An aspartate set between a proline and a glycine marks a loop of the target, a redox protein from Methanomicrobiales described as a regulator of disulfide bond formation.

The target sequence, possibly one domain of the protein: MRGADETIPDFSDLTCTNLMIRLKMLLKKAPDGTPVVCYVRRDQKDTVETPFSRSGYEVKVHKADTNRYRVSLTKCEEEPDL

The starting binder, an antibody Fv: VH: QVQLVQSGAEVKKPGSSVKVSCKASGGSIRSLAISWVRQAPGQGLEWMGWILSALRVDNYAQKFQGRVIITADESSNTAYMELNSLKSEDTAVYYCAKIRITQIIPGVVSDWLGMDIWGQGTMVTVSS VL: DIVLTQTPLSLPVSLGDQASISCRSSQSLLGSKGNTYLHWYLQKPGQSPKLLIYKVSNRFSGVPDRFSGSGSGTDFTLKISRVEAEDLGVYFCSQNYGATRYTFGAGTKLELK

Co-folded model of the target and the binder:
């Protein structure tokens, strides 16, 4: 999918640094508990999944096509902590 | 104006499954957040889950996780709720409803509000 | 799991009365960005629920101004300034704190004496 108005942004052409910047910008806009969704390359999958899972996010990964994965990030701070 | 029209009443045996349809008109199901809510006879409302096809996301109430499957078919402009392993306690009217959302921007919905448009309801009776 | 407790469960009225319905949450519904996701619905007999009030105090389109919502934190109120026959039915409060997970109160039946 190229150049059209895409509801799910495709970050597969970004550097790891720019990917993390874009994801953080989207996460700032999302209400608490709202998933943030993007496409990433196969080699970006672990760059997103591991750090966000460690930071208290629910991360869902779904293979979208041969070279892309759809990633959904949801902040889990809904539950009260001590 | 969006309208939601549901499939007809069903009578089911315990242990079986039911799949209720919710056809949208006046808008594309892809851009609608479709929620499912049930109401047992004489009882209150119970949220089951929602789907938003534009972002390929769904969410389920914990009580129904593993028993309910919510899907949407963009080609028929129809959402579905399938409830498995039916018990007599699942006898209820099942509603689909559109969650009012303020804006979809690429990758996120900026606000999730109340359910502003409801289907007419589908009675599902589970009896032996 | 956020529990909403409505009182009273039944509210008998005469037409023209003021009515007041309470909804109490098991925890604060104030979101990190300052929004409070507490809504009110009316279900008339034999009908689907209809949205009346969203985010505490905002009347949905077409809802008469005799309906008003108020409250904050854990305590919320729906008021009807002058009850009309079309207002009879069951009122539900609902929340989606954390934006995407919904629960409902048990309902308050507004009925004639």
């Amino acid at each position: 999918m190229r150049g059209a108005d895409e509801t799910i942004p495709d970050f597969s052409d970004l550097t790891c640094t720019n990917l993390m910047i874009r994801l953080k910008m989207l996460l700032k806009k999302a209400p608490d508990g709202t998933p943030v969704v993007c496409y990433v390359r196969r080699d970006q999958k672990d760059t997103v999944e591991t750090p966000f899972s460690r930071s208290g996010y629910e991360v869902k990964v779904h293979k979208a096509d041969t070279n892309r994965y759809r990633v959904s990030l949801t902040k889990c701070e809904e539950e009260p902590d001590l | 104006q969006v309208q939601l029209v549901q499939s007809g009443a069903e009578v089911k045996k315990p242990g079986s499954s039911v799949k209720v349809s919710c056809k949208a008109s006046g808008g594309s199901i892809r851009s609608l957040a479709i929620s499912w809510v049930r109401q047992a006879p004489g009882q209150g409302l119970e949220w089951m889950g929602w789907i938003l096809s534009a972002l390929r996301v769904d969410n389920y109430a914990q009580k129904f996780q593993g028993r309910v499957i919510i899907t949407a078919d963009e080609s028929s402009n129809t959402a579905y709720m399938e409830l498995n392993s039916l018990k007599s306690e699942d006898t209820a009217v099942y509603y689909c409803a559109k969650i009012r959302i303020t804006q979809i921007i690429p990758g996120v919905v900026s606000d999730w509000l109340g359910m502003d448009i409801w289907g007419q309801g589908t009675m599902v009776t589970v009896s032996s | 799991d956020i529990v909403l407790t409505q009182t009273p469960l039944s509210l008998p009225v005469s037409l023209g009365d003021q009515a007041s319905i309470s909804c109490r949450s098991s925890q604060s519904l104030l979101g990190s960005k300052g929004n409070t996701y507490l809504h009110w619905y009316l279900q008339k007999p034999g009908q689907s629920p209809k949205l009346l009030i969203y985010k505490v105090s905002n009347r949905f389109s077409g809802v008469p101004d005799r309906f008003s919502g108020s409250g904050s934190g854990t305590d919320f109120t729906l008021k009807i300034s002058r009850v009309e026959a079309e207002d009879l039915g069951v009122y539900f409060c609902s929340q989606n704190y954390g934006a995407t997970r919904y629960t409902f109160g048990a309902g308050t039946k507004l009925e004639l004496k």

The structures and binding effects described here may be plausible, but all are predictions and none is measured. Numbering is sequential along each chain. Binder residues carry VH or VL, and unprefixed residues belong to the target.

That aspartate, D32, starts out hydrogen-bonded to VL S32. VH CDR3 packs against P9, K29, A30, T34 and V36, while VH CDR2 meets T7, P35 and R70.

## Round 1

What happens when VH P106L and VH G107I put branched hydrophobic side chains into CDR3?

Result: The variant ranks far worse than the start. VH P106 originally rests on P9, and the VH G107 backbone hydrogen-bonds with those of T7 and V37. The variant cannot be placed reliably on the target, perhaps because the loop's shape depends on proline's rigidity or glycine's flexibility.

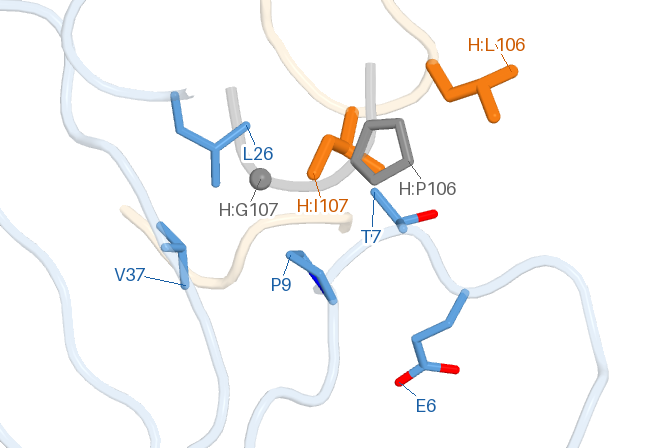
VH P106L and VH G107I are overlaid on the earlier pose near T7, P9 and V37, with old side chains gray, new ones orange and target residues blue. Only one of the repeated predictions is pictured each time, with dashes for its possible hydrogen bonds; the discussion ignores those that don't recur across predictions.

## Round 2

How does the starting design respond to a pair of arginines, VL Y37R and VL T100R?

Result: Predicted affinity rises, and both substitutions carry forward. In CDR3, VL T100 hydrogen-bonds to the G33 backbone, whereas the longer arginine packs against G33 and T74 and forms a salt bridge with E58. VL position 37, in CDR1, only grazes P31 either way.

Elsewhere, VL Y97 settles against D32 and G33, and the VH D58 backbone bonds to K60, while the hydrogen bonds from VH W112 to T34 and VL S32 to D32 disappear. The salt bridge is a plausible source of the gain, though neither substitution is tested alone.

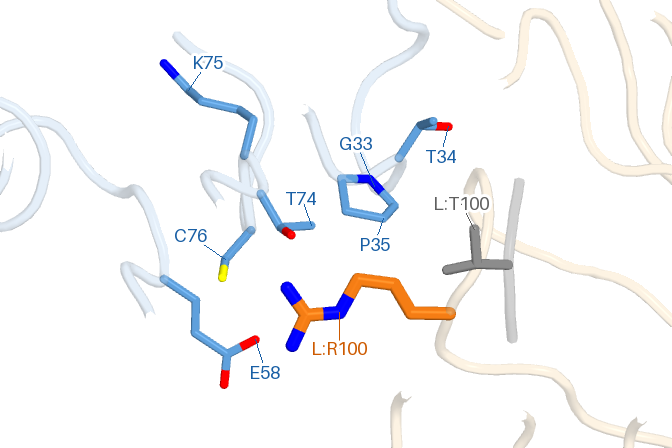
VL T100R is shown with G33, E58 and T74.

## Round 3

What follows from VH P106G in CDR3 together with VL S32R in CDR1?

Result: The modelled interface deteriorates sharply, so the round 2 design stays. VL S32 has no stable contact here, and its replacement forms a salt bridge with D32 but lies near the positive K75. The glycine gives up proline's packing against P9, and VH I105 leaves K29. A loosened VH loop may cost more than the new charge pair offers.

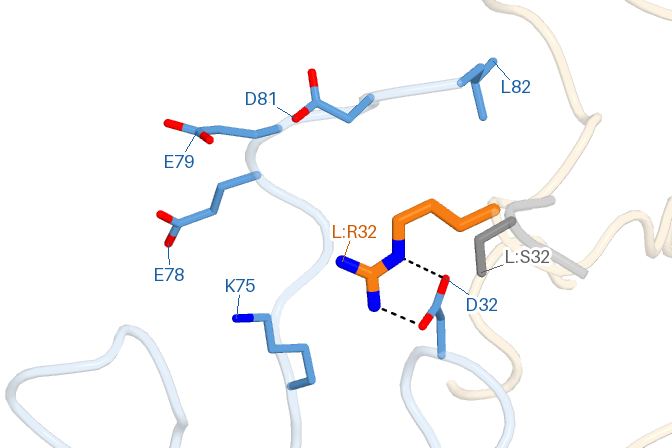
VL S32R appears beside D32 and K75.

## Round 4

Where do VH G107N and VL K33Y leave the design?

Result: Predicted affinity falls steeply, and neither is kept. The substitutions replace the glycine lying against T7 and V37 and a CDR1 lysine that hydrogen-bonds to the K28 backbone. No dependable binding arrangement emerges. As in round 1, a side chain at VH 107 may crowd the site or distort the loop.

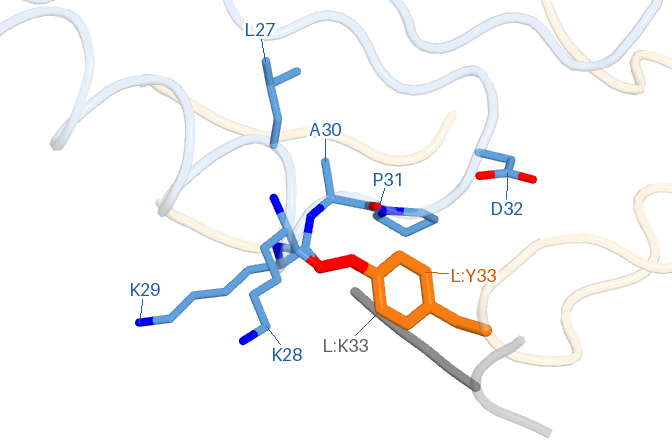
VL K33Y is drawn with the target stretch from L27 to D32.

## Round 5

And if VH G107Y is paired with VL R101S?

Result: This variant ranks far worse and is dropped. Its position on the target is uncertain. Since VL R101, in CDR3, has no consistent contact to lose, suspicion falls mainly on the large ring that replaces glycine where the backbones meet.

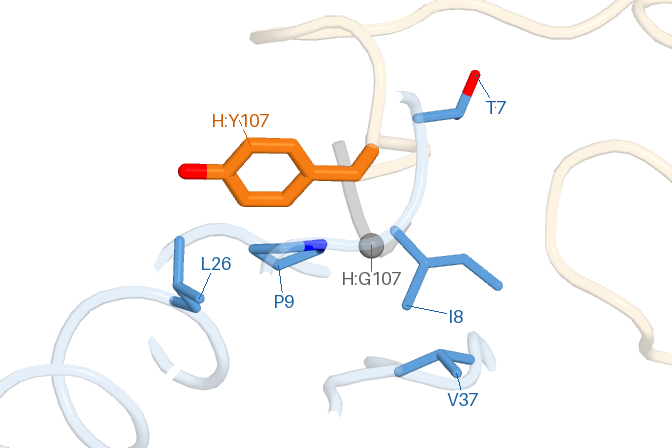
VH G107Y is shown near T7, P9 and V37.

## Round 6

What do two tyrosines, VH R56Y in CDR2 and VH S110Y in CDR3, do?

Result: The modelled interface improves, making this the best design so far. VH Y56 preserves the packing against I8 and R70 while removing a positive charge beside R70, which probably relieves repulsion. Where VH S110 only brushes P31, the tyrosine lies against A4 and hydrogen-bonds to the D5 backbone.

The binder also shifts. VH S31 and VH L52 engage A4, and VH I104 meets P31, while contacts with T7 and K60 are lost. Either substitution could contribute.

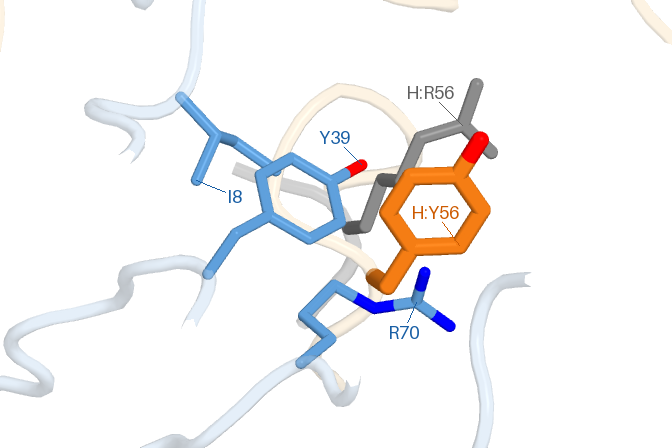
VH R56Y appears with I8, Y39 and R70.

## Round 7

How does CDR2 take VH L52F and VH V57T?

Result: Predicted affinity falls a long way, and the round 6 design stands. There, VH L52 touches A4 and VH V57 rests on P35, but the variant has no trustworthy placement. A bulkier ring and a polar hydroxyl may each suit these small nonpolar partners poorly.

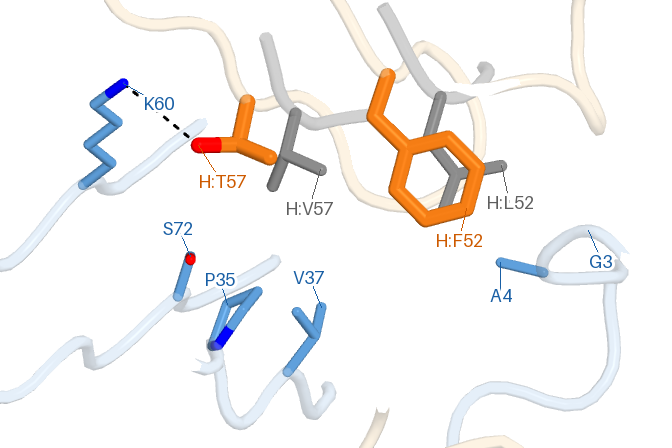
VH L52F and VH V57T are drawn with A4, P35 and V37.

## Round 8

What is the effect of VL S32Y with VL G98K?

Result: The pair ranks far worse and is set aside. VL S32, which by now hydrogen-bonds to D32 again, becomes a tyrosine against K29 and P31. In CDR3, the lysine turns a glancing contact into packing against D32, a backbone bond with G33 and a salt bridge with E78. However, VH V109 loses L26, and VH W112 loses T34 and P35. The local gains apparently cannot repay that lost packing.

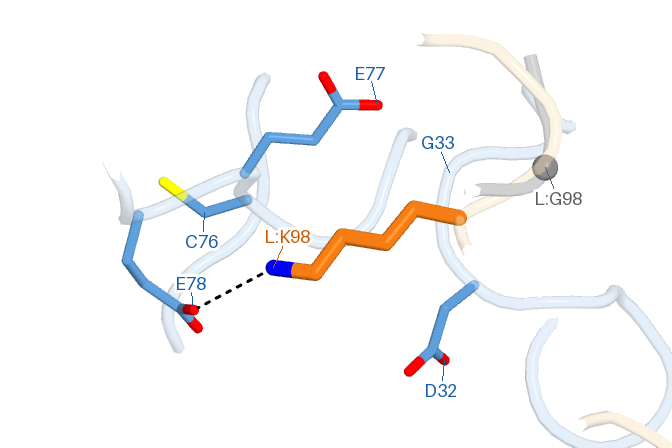
VL G98K is shown near D32, G33 and E78, with the old binder overlaid on the new pose.

## Round 9

How do VH Y56L and VH G107Q compare with the best design so far?

Result: The modelled interface deteriorates severely, and both are discarded. The ring that lies against I8 and R70 is gone, and no clear pose remains. VH G107 only skims D5, T7 and P9 beforehand, so any need for glycine probably reflects space or loop shape more than a particular bond.

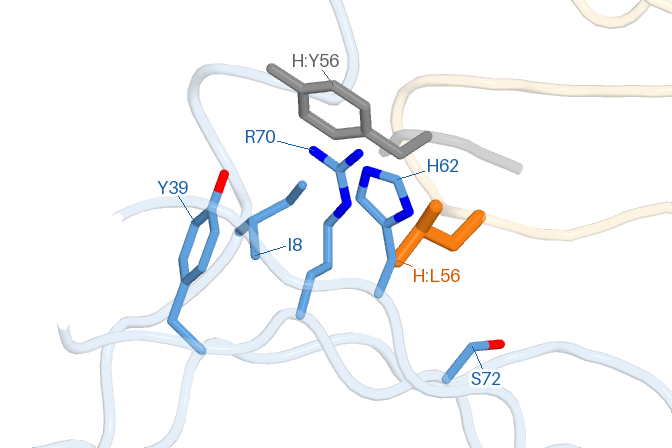
VH Y56L appears near I8, Y39 and R70.

## Round 10

What comes of VH I105Y and VL R101D, one in each CDR3?

Result: Predicted affinity falls sharply, so neither carries forward. The tyrosine keeps isoleucine's packing against L26 and K29 and adds a hydrogen bond to K29. The aspartate, however, brings negative charge near E77 from a previously unengaged position, while VL R37 and VL Y97 lose their packing along P31 to G33. Repulsion may unsettle the VL side, though the larger ring could also be responsible.

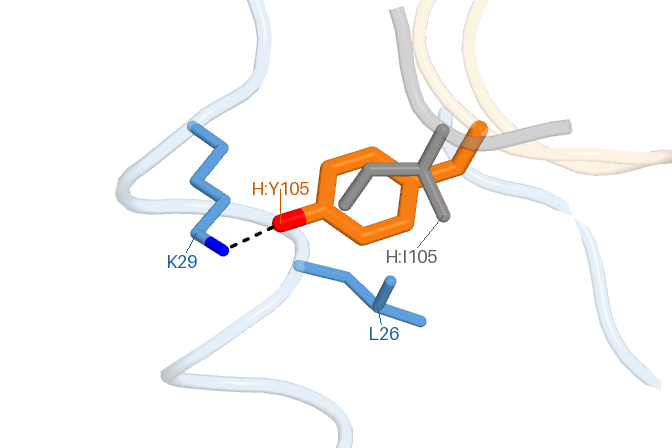
VH I105Y is drawn with L26 and K29.

## Round 11

What if a charge reversal, VH D111K, accompanies VL S32G?

Result: The variant ranks far worse and is rejected. Glycine removes the hydroxyl that bonds to D32, while VH D111, in CDR3, has only a faint contact with P31. With no reliable model of the new complex, the contacts cannot show which change matters.

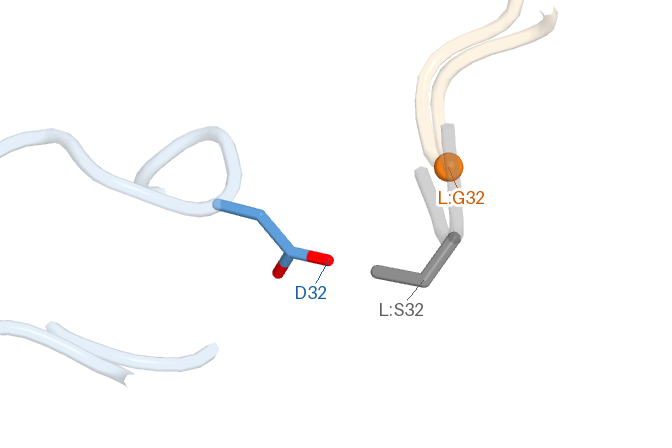
VL S32G is shown beside D32.

## Round 12

How does VH Y56L fare alongside VH L32I?

Result: Predicted affinity falls heavily, and the round 6 design remains. The variant finds no convincing pose. VH L32, in CDR1, makes no regular target contact and its replacement is conservative, so losing the tyrosine against I8 and R70 is the likelier cause, consistent with round 9.

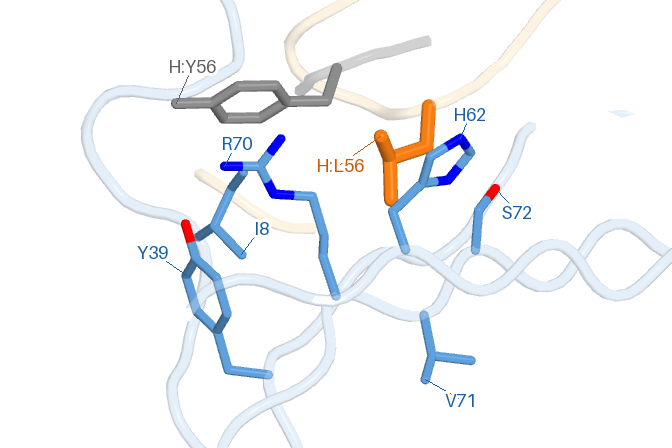
VH Y56L appears among I8, Y39, H62 and R70.

## Round 13

What happens with a smaller residue in CDR1, VH L32G, and a larger one in CDR2, VH A54Y?

Result: The modelled interface deteriorates greatly, and the pair is dropped. VH A54 sits against E6 beforehand, and the variant's contacts are uncertain. Tyrosine may not fit there, or removing the leucine may weaken the antibody's own loop support.

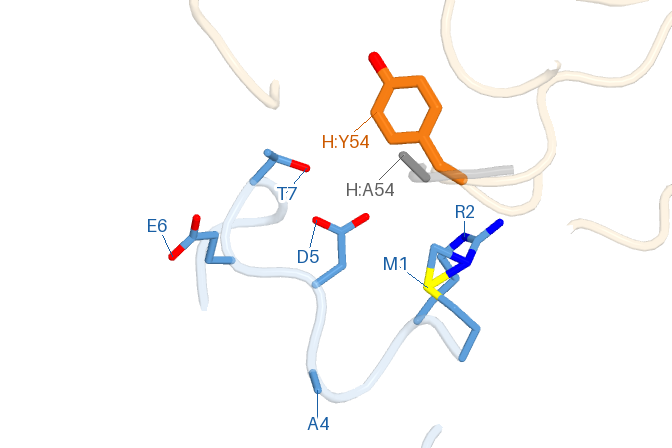
VH A54Y is drawn near A4, D5 and E6.

## Round 14

What do VH L52F and VL R101S do when combined?

Result: The design ranks worse and is not kept. VL position 101 has no lasting contact in either form. Phenylalanine loses leucine's packing against A4, and the contacts of VH S31 with A4 and VH Y110 with A4 and D5 also vanish. Together with round 7, this suggests that leucine fits VH 52 better.

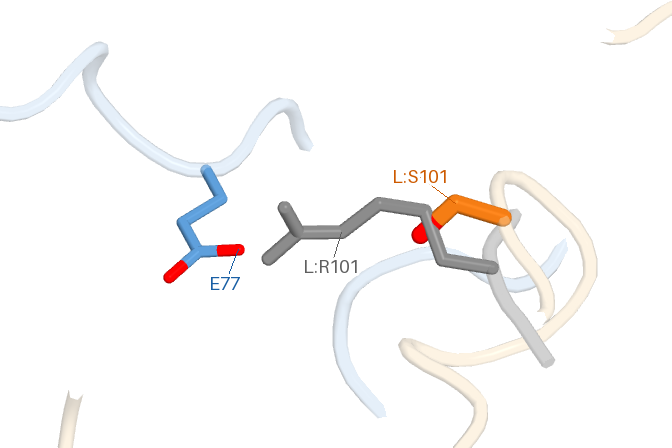
VL R101S is shown with E77.

## Round 15

Where does a reversion, VH Y110S, lead when joined by VL K33I?

Result: Predicted affinity falls, leaving the best design so far unchanged. Serine gives up the contacts with A4 and D5. VL K33 packs against K28, bonds to the A30 backbone and pairs with D32, whereas isoleucine offers only packing along K29 to P31. New hydrogen bonds from VL S32 to K75 and VL R37 to the D32 backbone apparently do not compensate.

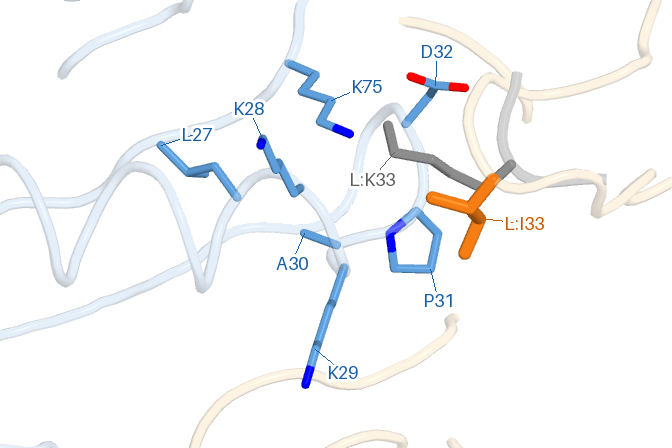
VL K33I appears with K28, K29, A30, P31 and D32.

## Round 16

How does VL S32R behave when paired with the reversion VL R37Y?

Result: This design ranks better, and both substitutions carry forward. VL R32 replaces serine's hydrogen bond to D32 with a salt bridge. VL Y37 touches P31 more lightly than the arginine does, and VL K33 stops packing against K28. The loop's positive charge seems better placed next to D32. This also points to VH P106G as the problem in round 3, although the surrounding sequence differs.

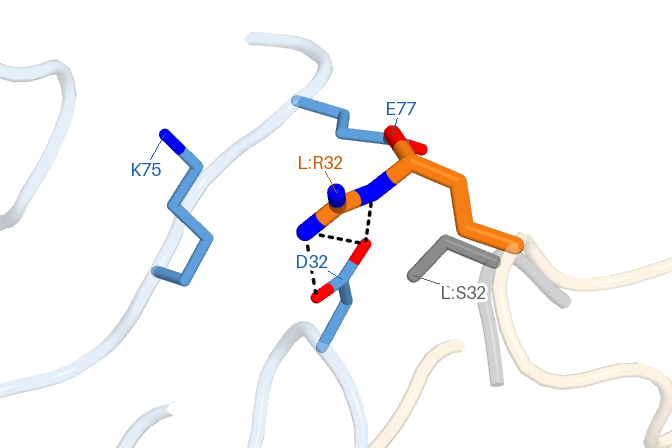
VL S32R is drawn with D32, K75 and E77.

## Round 17

What changes with VH L55Q in CDR2 and VH D111H in CDR3?

Result: The modelled interface deteriorates, so the round 16 design stays. Leucine and glutamine both make only slight contacts around I8 and V37, and VH position 111 just grazes P31 in either form. The contacts do not explain the decline.

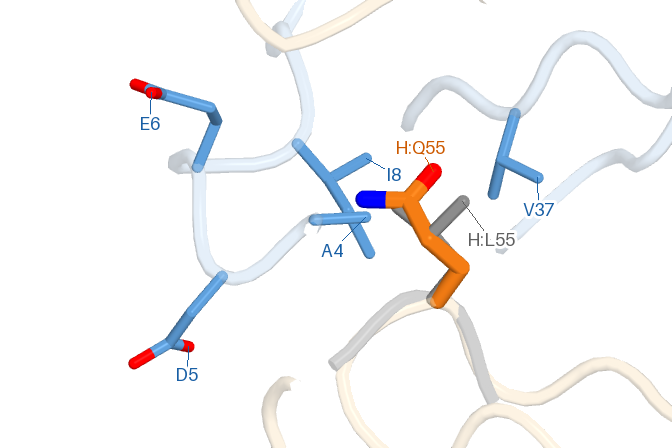
VH L55Q is shown near A4, E6, I8 and V37.

## Round 18

What does removing hydroxyl groups through VH S31G and VH Y110F do?

Result: Predicted affinity holds about level, and the pair is not adopted. In this comparison, VH position 31 has no stable contact, and either ring at VH 110 merely brushes P31 and T34. The earlier bond to D5 is absent even with tyrosine, so the hydroxyl appears dispensable.

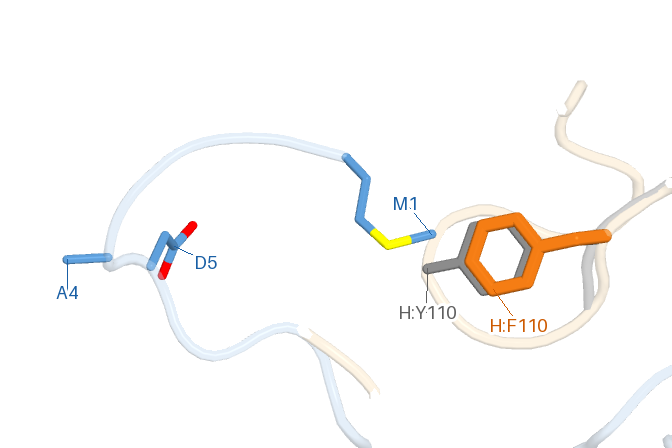
VH Y110F appears with M1, A4 and D5.

## What the predictions favor

The best design overall comes from round 16. It carries VH R56Y, VH S110Y, VL S32R and VL T100R, ranks far better than the start, and has a confidently modelled interface.

Its sequence: VH: QVQLVQSGAEVKKPGSSVKVSCKASGGSIRSLAISWVRQAPGQGLEWMGWILSALYVDNYAQKFQGRVIITADESSNTAYMELNSLKSEDTAVYYCAKIRITQIIPGVVYDWLGMDIWGQGTMVTVSS VL: DIVLTQTPLSLPVSLGDQASISCRSSQSLLGRKGNTYLHWYLQKPGQSPKLLIYKVSNRFSGVPDRFSGSGSGTDFTLKISRVEAEDLGVYFCSQNYGARRYTFGAGTKLELK

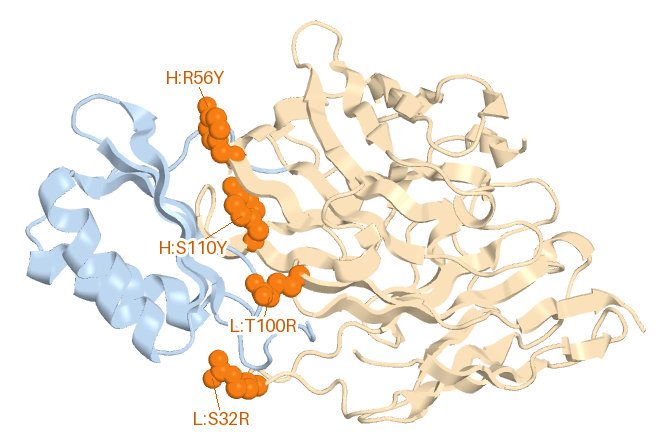
The final complex shows the target in pale blue and the binder in pale orange, with side chains that differ from the start as orange spheres.

Because substitutions come in pairs, preferences at single positions remain inferences. The predictions favor long, positive side chains facing the target's acids, with VL R32 at D32 and VL R100 at E58. Around them, VL K33 and VL A99 hydrogen-bond to the target loop's backbone, and VL Y97 packs against it. Beside I8 and R70, an uncharged aromatic residue at VH 56 is preferred to arginine or leucine.

VH CDR3 supplies hydrophobic packing, with VH I104, VH I105, VH V108, VH V109 and VH W112 covering P9, L26 and parts of the stretch from K29 to P35. The predictions favor keeping VH P106 and VH G107 within that loop. They disfavor added bulk at VH 52 and VH 54, like charges near R70 or E77, and new contacts that come at the cost of the VH CDR3 packing.